# Reading a minibinder interface, mutation by mutation

The starting design is an 89-residue minibinder that lays a helix and several strands against the C-terminal end of its target, 8-oxo-dGTP diphosphatase from Candidatus Uhrbacteria.

Target sequence: MKPIQEIEISVAICERNGKILLIQRKDIKNRQWDKQWEFPGGKIESLEKPLDTVIREVFEETGLSVISASFFLLHHHDWDLEQKILRVHIHCFHCMVGEGEVILETEKAYSSIWTPLAEALDYESLLANKDILNYFLACNAIEHGLNSMNEL

Starting binder: MSEEEKRKKQLKVEIELYVGGQDIPKRVKNFIILKKKEKKLIKKTDKFAKQLEKVQEKYNVSFELNLTIRDAEGNVKRIINIKIEKKLN

A model of the two together, with the target as the first chain:
Amino acid sequence: MKPIQEIEISVAICERNGKILLIQRKDIKNRQWDKQWEFPGGKIESLEKPLDTVIREVFEETGLSVISASFFLLHHHDWDLEQKILRVHIHCFHCMVGEGEVILETEKAYSSIWTPLAEALDYESLLANKDILNYFLACNAIEHGLNSMNEL
Amino acid sequence: MSEEEKRKKQLKVEIELYVGGQDIPKRVKNFIILKKKEKKLIKKTDKFAKQLEKVQEKYNVSFELNLTIRDAEGNVKRIINIKIEKKLN
């Protein structure tokens, strides 16, 4: 059986003015990931908590400050690679972000876009990101249902 | 009608939603309803639980919904607890 390598990452659904931020990944050496749309995020560093990772990565990748963050999902995804299984544990946060222009790391990203949540699934994205986005949509429906319980 | 008579026609509702088997609720909602609305609340709770079941089935996430209804004196009138469990294979 192939060895399993496990990694921990944090990602952010960054929201501003009713839209979420997607970043077009630049990964020339990995064509299956190159030009795919994804959430800001990255690997959790030693001694770093998932929340600290998401705040740091959002700022590094977009120049935006996280105003608030709410954990909503721990997502697991296995990449079956030639010599290993890469098991990714993805800590997912909904982040409200501050004003200002998105400033991308041009070596890591081609582009960014603010998109309404309903349209976010229309962008070409990795399977793990689609699963995360669909769950987030379900969470919003759950929140609406709960918030309406006193409307009798 | 006096303020006390109006208060006696009210029920206090607390809803706790637990996600993923956590021992602290993800959401707590508190509100007041008229006694005559209790059946409508229970029906709405059942519909919400069915919504949670659909999410559990799709994402294999557990939920626990705890609804407590108290009268004006603070006495528990009704508790509804619904557990929506992850599937085990």

The binder's Phe48, Leu52, Val55 and Phe63 gather around Ile142 on a target helix. Farther along, binder Lys29 and Lys44 hydrogen-bond to the target backbone, while Ile33, Lys37, Lys40 and Leu41 surround the target's last residue, Leu152.

All structures and effects described here come from computation, not from experiment. Each candidate mutates the binder, starting from the best design so far.

## 1. What does p.Phe48Tyr do?

It ranks far better than the starting design. On the binder's second helix, the ring still lies against target Gly145, Leu146 and Met149, and the residue now hydrogen-bonds to the backbone of Ile142. Elsewhere, binder Leu17 and Val19 gain contacts while Gln51 and Tyr59 lose some, so the benefit may reflect a resettled interface as much as the new bond. The mutation is carried forward.

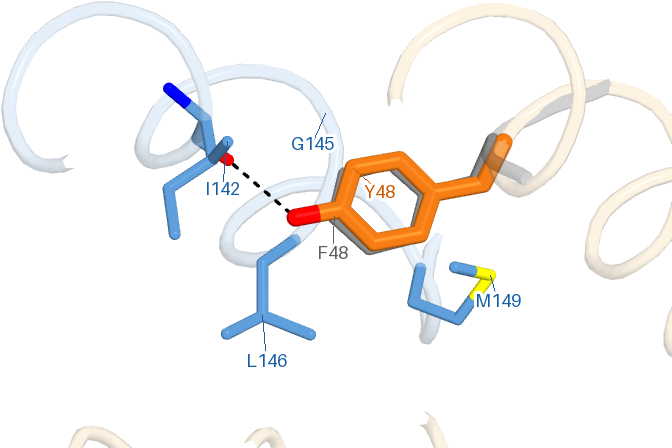
Binder p.Phe48Tyr, with the old side chain in gray, the new one in orange, and target Ile142, Gly145, Leu146 and Met149 in blue. Throughout, dashed lines are the polar contacts of just the one model drawn; the description keeps to bonds found in a majority of the models.

## 2. How do p.Lys44Val and p.Tyr48Ile fare?

The pair is computed to be highly unfavorable. Binder Val44 still touches target Met149 but loses lysine's hydrogen bonds to the Ser148 and Glu151 backbone, and Ile48 no longer reaches Ile142 or Leu146. Both replacements are shorter and beta-branched, a shape that suits helices poorly, so either could be responsible. The Tyr48 design stays.

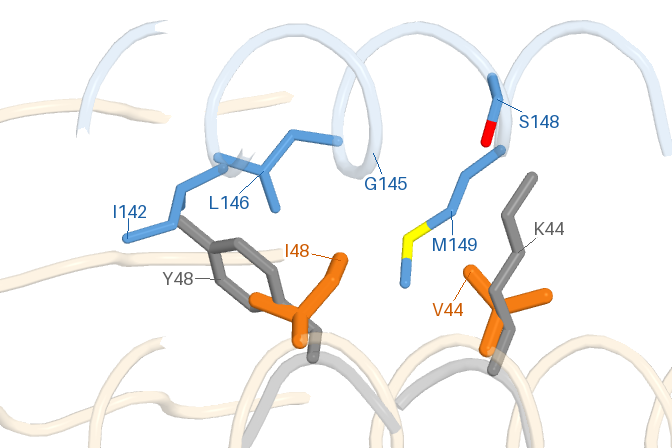
Binder p.Lys44Val and p.Tyr48Ile beside target Ile142, Gly145, Leu146, Ser148 and Met149.

## 3. What follows from p.Phe31Gln and p.Tyr59Trp?

This candidate ranks far worse. On the binder's second strand, polar Gln31 only grazes target Met149 and Asn150, where the phenyl ring rested. On the helix, the larger Trp59 trades target Leu121 for Ala141. Losing nonpolar cover over Met149 is a plausible cost, though the two mutations cannot be separated.

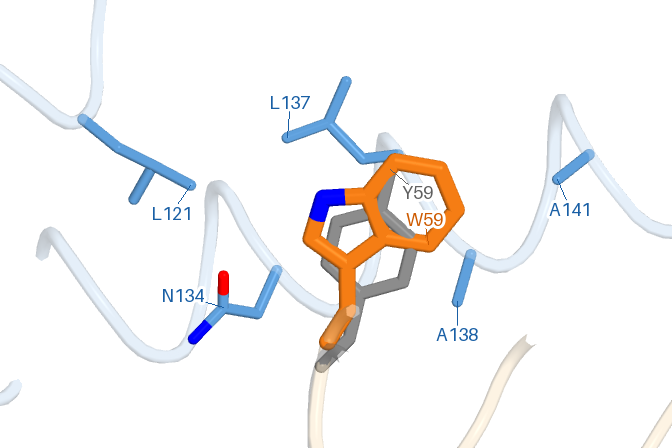
Binder p.Tyr59Trp among target Leu121, Asn134, Leu137, Ala138 and Ala141.

## 4. What about p.Arg27Leu with p.Phe31Tyr?

Together they are predicted to be very damaging. In the best design so far, binder Arg27 forms a salt bridge with target Glu143, and Phe31 meets Met149 and Asn150. Leucine cannot supply that charge, but the candidate has no reliably modelled position on the target, so its new contacts are unknown.

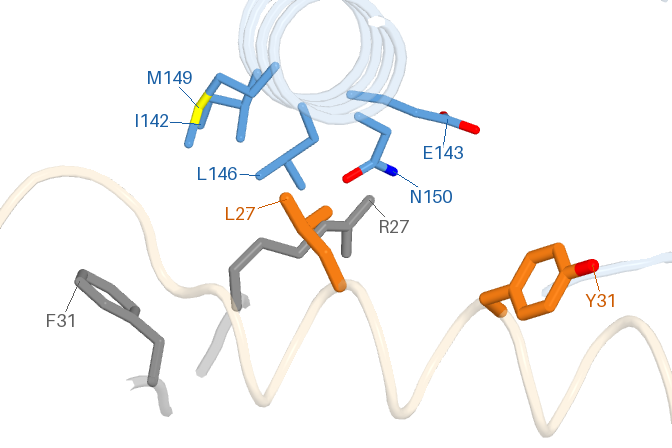
Binder p.Arg27Leu and p.Phe31Tyr with target Ile142, Glu143, Leu146, Met149 and Asn150.

## 5. How does p.Lys37Phe compare?

The candidate is predicted to bind much more weakly. Lys37, on the binder's second helix, touches target Leu152 and hydrogen-bonds to its backbone. A phenyl side chain has no donor for such a bond, which may matter, although the complex is too uncertain to show what happens.

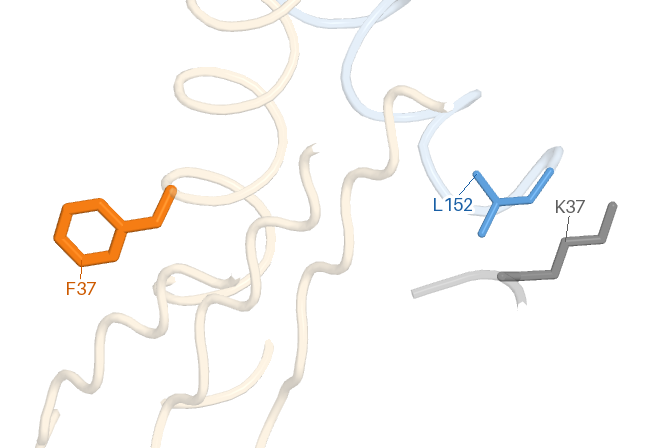
Binder p.Lys37Phe near target Leu152.

## 6. What comes of p.Leu11Tyr and p.Tyr48Phe?

The combination ranks better and becomes the best design so far. Binder Phe48 gives up the backbone hydrogen bond and again nestles against target Ile142, while Lys29 gains a hydrogen bond to Asn150 and Gln51 regains one to Ala141.

Position 11, on the binder's first strand, makes no lasting target contact as either leucine or tyrosine. Yet with Phe48 restored, Tyr11 is the only difference from the much lower-ranked start. It may act through the binder's own fold; direct contacts do not explain it.

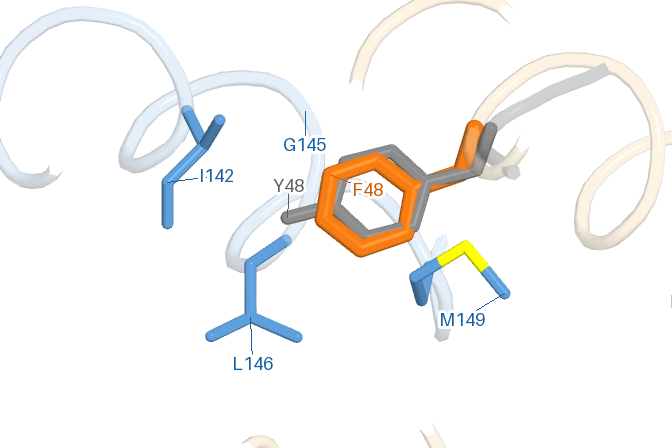
Binder p.Tyr48Phe against target Ile142, Gly145, Leu146 and Met149.

## 7. What is the effect of p.Phe63Ile?

It is computed to be strongly unfavorable. Phe63 extends from the binder's third strand to target Ile142, which isoleucine hardly reaches. Binder Lys29 also loses its bond to the target's Asn147 backbone. Both side chains are hydrophobic, so the difference probably lies in length and shape.

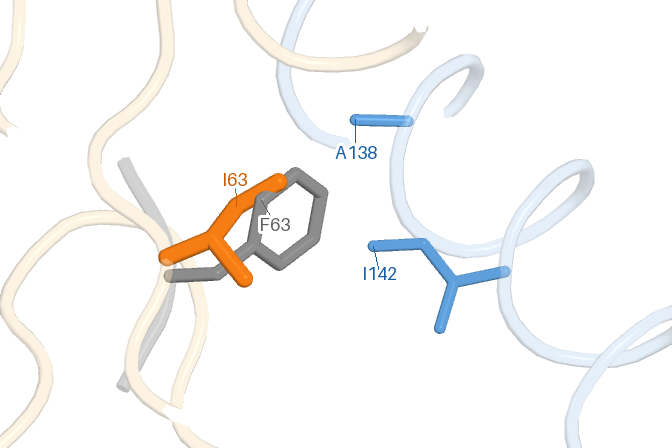
Binder p.Phe63Ile facing target Ala138 and Ile142.

## 8. Where do p.Ile33Val and p.Lys37Leu land?

They rank far worse than the best design so far. Binder Ile33 and Lys37 approach target Leu152 from a strand and a helix, respectively. Shortening one and removing the other's charge might loosen the hold on the target's tail, but no dependable arrangement emerges to support that idea.

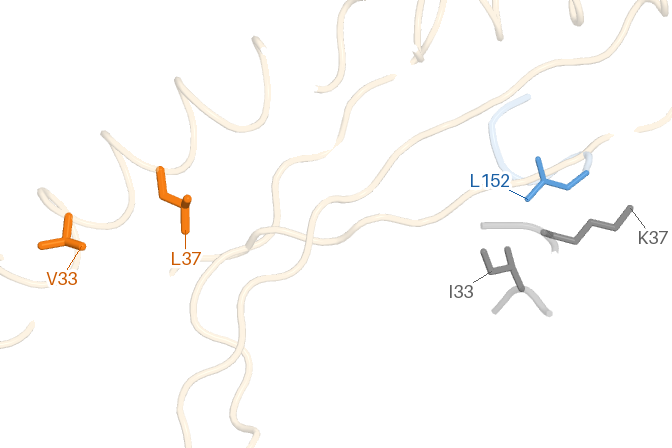
Binder p.Ile33Val and p.Lys37Leu around target Leu152.

## 9. What happens with p.Lys26Tyr?

The mutation is predicted to be tolerated, with the ranking essentially unchanged. On the binder's second strand, Tyr26 keeps the contact with target Cys139, replaces a hydrogen bond to the target's Phe72 backbone with one to Glu143, and adds contact with Leu146. Gains and losses appear to cancel, and Lys26 is retained.

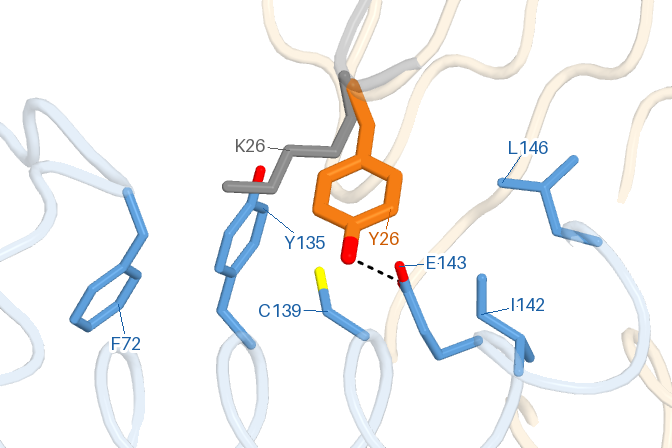
Binder p.Lys26Tyr with target Phe72, Tyr135, Cys139, Ile142, Glu143 and Leu146.

## 10. How does the design respond to p.Tyr59Lys?

Predicted binding becomes much weaker. From the binder's second helix, Tyr59 spreads over target Leu121, Asn134, Leu137 and Ala138, whereas lysine contacts only Tyr135. This largely nonpolar patch probably suits a broad ring better than a flexible, charged chain.

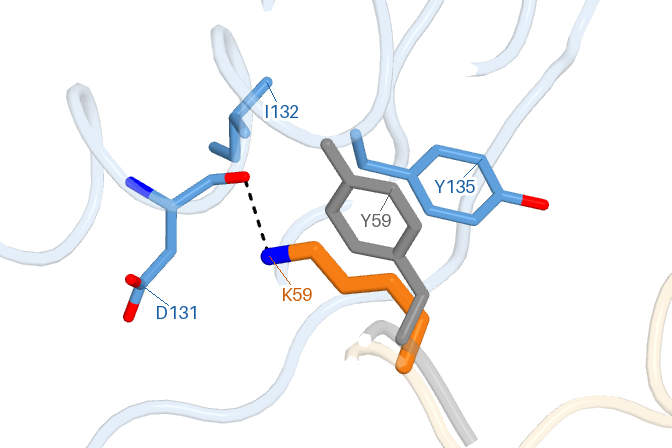
Binder p.Tyr59Lys near target Asp131, Ile132 and Tyr135.

## 11. What does p.Phe63Tyr change?

This candidate ranks far worse. With just a hydroxyl added, binder residue 63 loses its stable contact with target Ile142, perhaps because a polar group is hard to accommodate in that hydrophobic cluster. A new salt bridge from binder Lys86 to target Asp131 does not make up the difference.

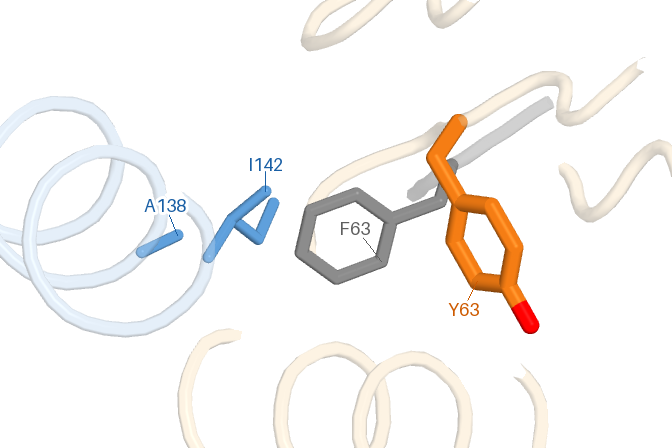
Binder p.Phe63Tyr beside target Ala138 and Ile142.

## 12. How do p.Lys29Gly and p.Phe48Arg turn out?

The pair is predicted to be severely damaging. Binder Gly29 loses lysine's hydrogen bonds to target Leu146, Asn147 and Asn150, and glycine can also destabilize a strand. Arg48 bonds to the target's Ile142 backbone but brings a charge next to Leu146 and Met149. Either mutation could account for the drop.

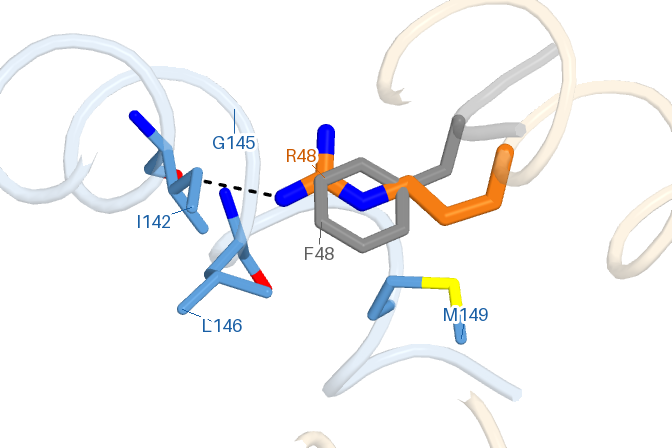
Binder p.Phe48Arg with target Ile142, Gly145, Leu146 and Met149.

## 13. What do p.Gln22Ile and p.Arg27Ala bring?

The result is computed to be very unfavorable. In a binder loop, residue 22 switches from target Leu73 to Tyr135, while the small Ala27 scarcely meets Leu146, which arginine's long chain lay against. Binder Lys29 also loses its bonds to target Asn147 and Asn150, suggesting a disturbance that spreads along the strand.

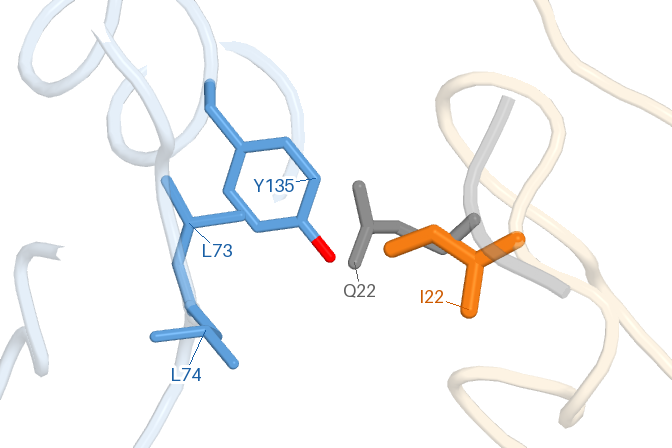
Binder p.Gln22Ile near target Leu73, Leu74 and Tyr135.

## 14. What results from p.Lys37Arg and p.Leu41Pro?

The candidate ranks far worse. Both binder positions touch target Leu152 beforehand, and neither keeps a consistent contact afterward. Proline lacks the backbone NH that a helix relies on, so distortion of the second helix is a reasonable suspicion, though arginine may contribute too.

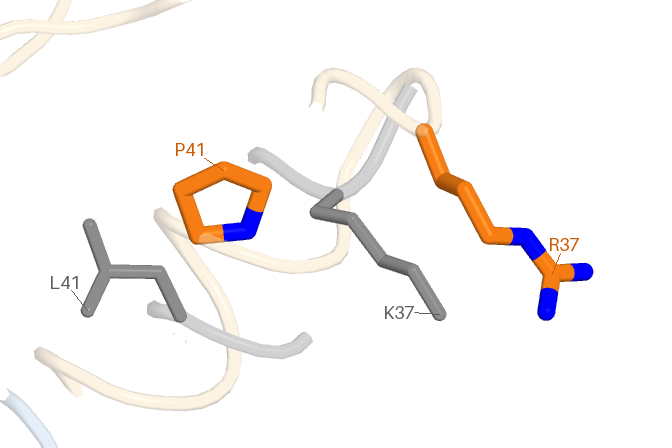
Binder p.Lys37Arg and p.Leu41Pro, with no target residue drawn.

## 15. How does p.Ile15Arg fare?

It is predicted to be highly damaging. Ile15, on the binder's first strand, rests against target Met149. Arginine probably fits badly in that nonpolar setting and may upset the binder's fold, but the candidate cannot be placed on the target with any certainty.

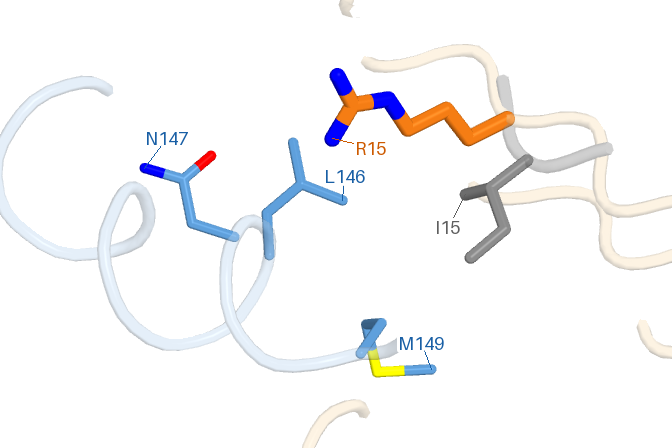
Binder p.Ile15Arg near target Leu146, Asn147 and Met149.

## 16. What about p.Lys37Glu with p.Phe48Ile?

This pair ranks worse. Despite the reversed charge, binder Glu37 still touches target Leu152. Ile48 keeps target Gly145 and Met149 but misses Ile142 and Leu146, just as in candidate 2. The repetition suggests that a ring spans this surface better, although isoleucine is never tested alone here.

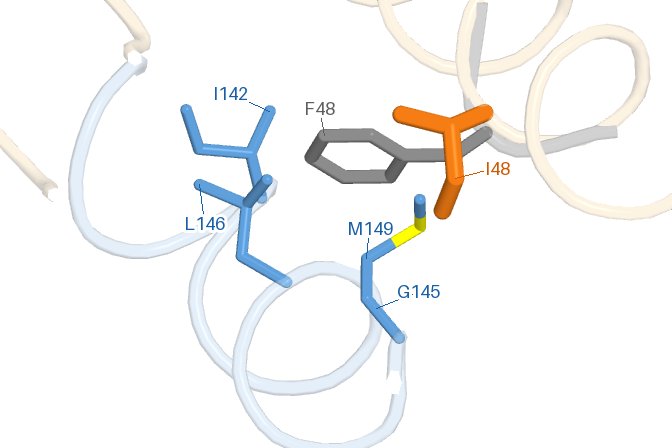
Binder p.Phe48Ile opposite target Ile142, Gly145, Leu146 and Met149.

## 17. Where do p.Lys29Gln and p.Leu41Phe leave the design?

They are predicted to be tolerated, ranking about level, and are not carried forward. Binder Gln29 loses lysine's hydrogen bonds and only brushes the target, while Phe41 contacts target Met149 in place of Leu152. Either those bonds matter less than they appear to, or the new ring compensates.

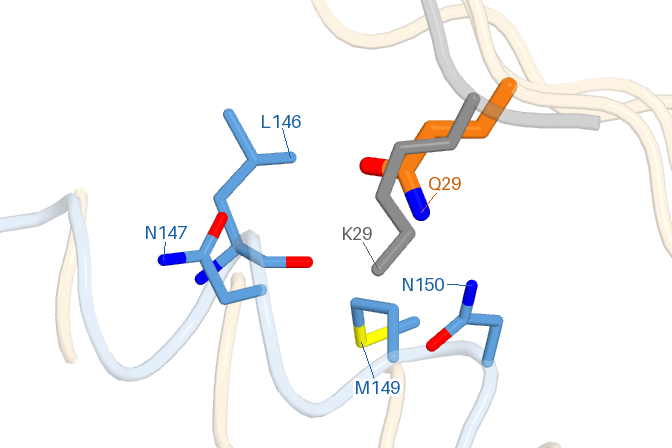
Binder p.Lys29Gln beside target Leu146, Asn147, Met149 and Asn150.

## 18. What does p.Phe63Leu do?

It is computed to be unfavorable, though less so than isoleucine or tyrosine at this position. Binder Leu63 makes no persistent contact with target Ile142, which binder Val19 now touches. Leucine preserves the hydrophobic character but apparently lacks the reach of the phenyl ring.

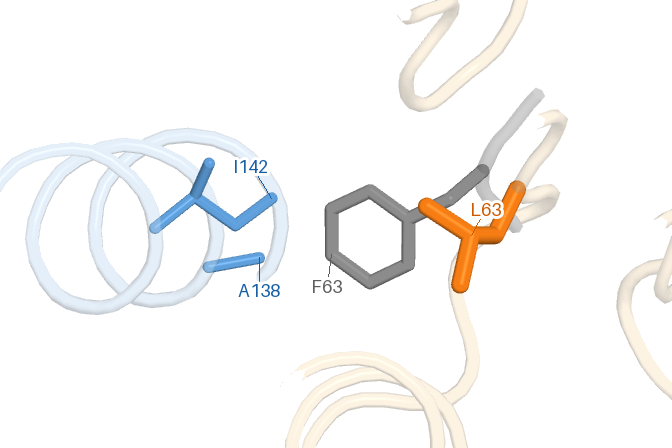
Binder p.Phe63Leu with target Ala138 and Ile142.

## The resulting design

The best design overall is candidate 6, which ranks far better than the start and has a confidently predicted interface. Because position 48 returns to phenylalanine, its only net mutation is p.Leu11Tyr.

Final binder: MSEEEKRKKQYKVEIELYVGGQDIPKRVKNFIILKKKEKKLIKKTDKFAKQLEKVQEKYNVSFELNLTIRDAEGNVKRIINIKIEKKLN

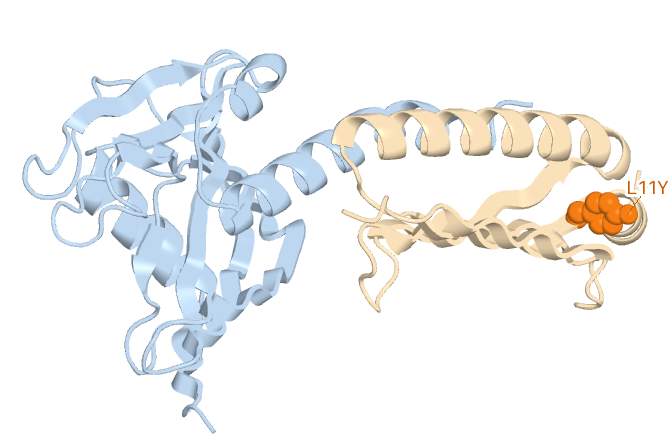
The whole final complex, with the target in pale blue, the binder in pale orange and the p.Leu11Tyr side chain as orange spheres.

## What this target wants from a binder

The predictions favor hydrophobic cover along the target's helical stripe of Ile142, Leu146 and Met149. Binder position 63 prefers phenylalanine to isoleucine, leucine or tyrosine, and position 15 prefers isoleucine to arginine. Position 48 does best with an aromatic ring, either phenylalanine or tyrosine, and Tyr59 suits the neighboring target patch around Leu137 and Ala138. Away from the interface, binder Tyr11 is favored, though its combination with Tyr48 is untested.

At the target's tail, the favored design cradles Leu152 with binder Ile33, Lys37, Lys40 and Leu41, and uses the long donors Lys29 and Lys44 to reach the target backbone. Much of that evidence comes from paired mutations, so individual roles are less certain. There is room for tyrosine at binder position 26, and for Gln29 together with Phe41.

The predictions argue against positive charge at binder positions 15 and 59, phenylalanine at 37 and a hydroxyl on the ring at 63. More tentatively, they discourage isoleucine or arginine at 48, removing Arg27, and putting proline in the contacting helix or glycine in the contacting strand.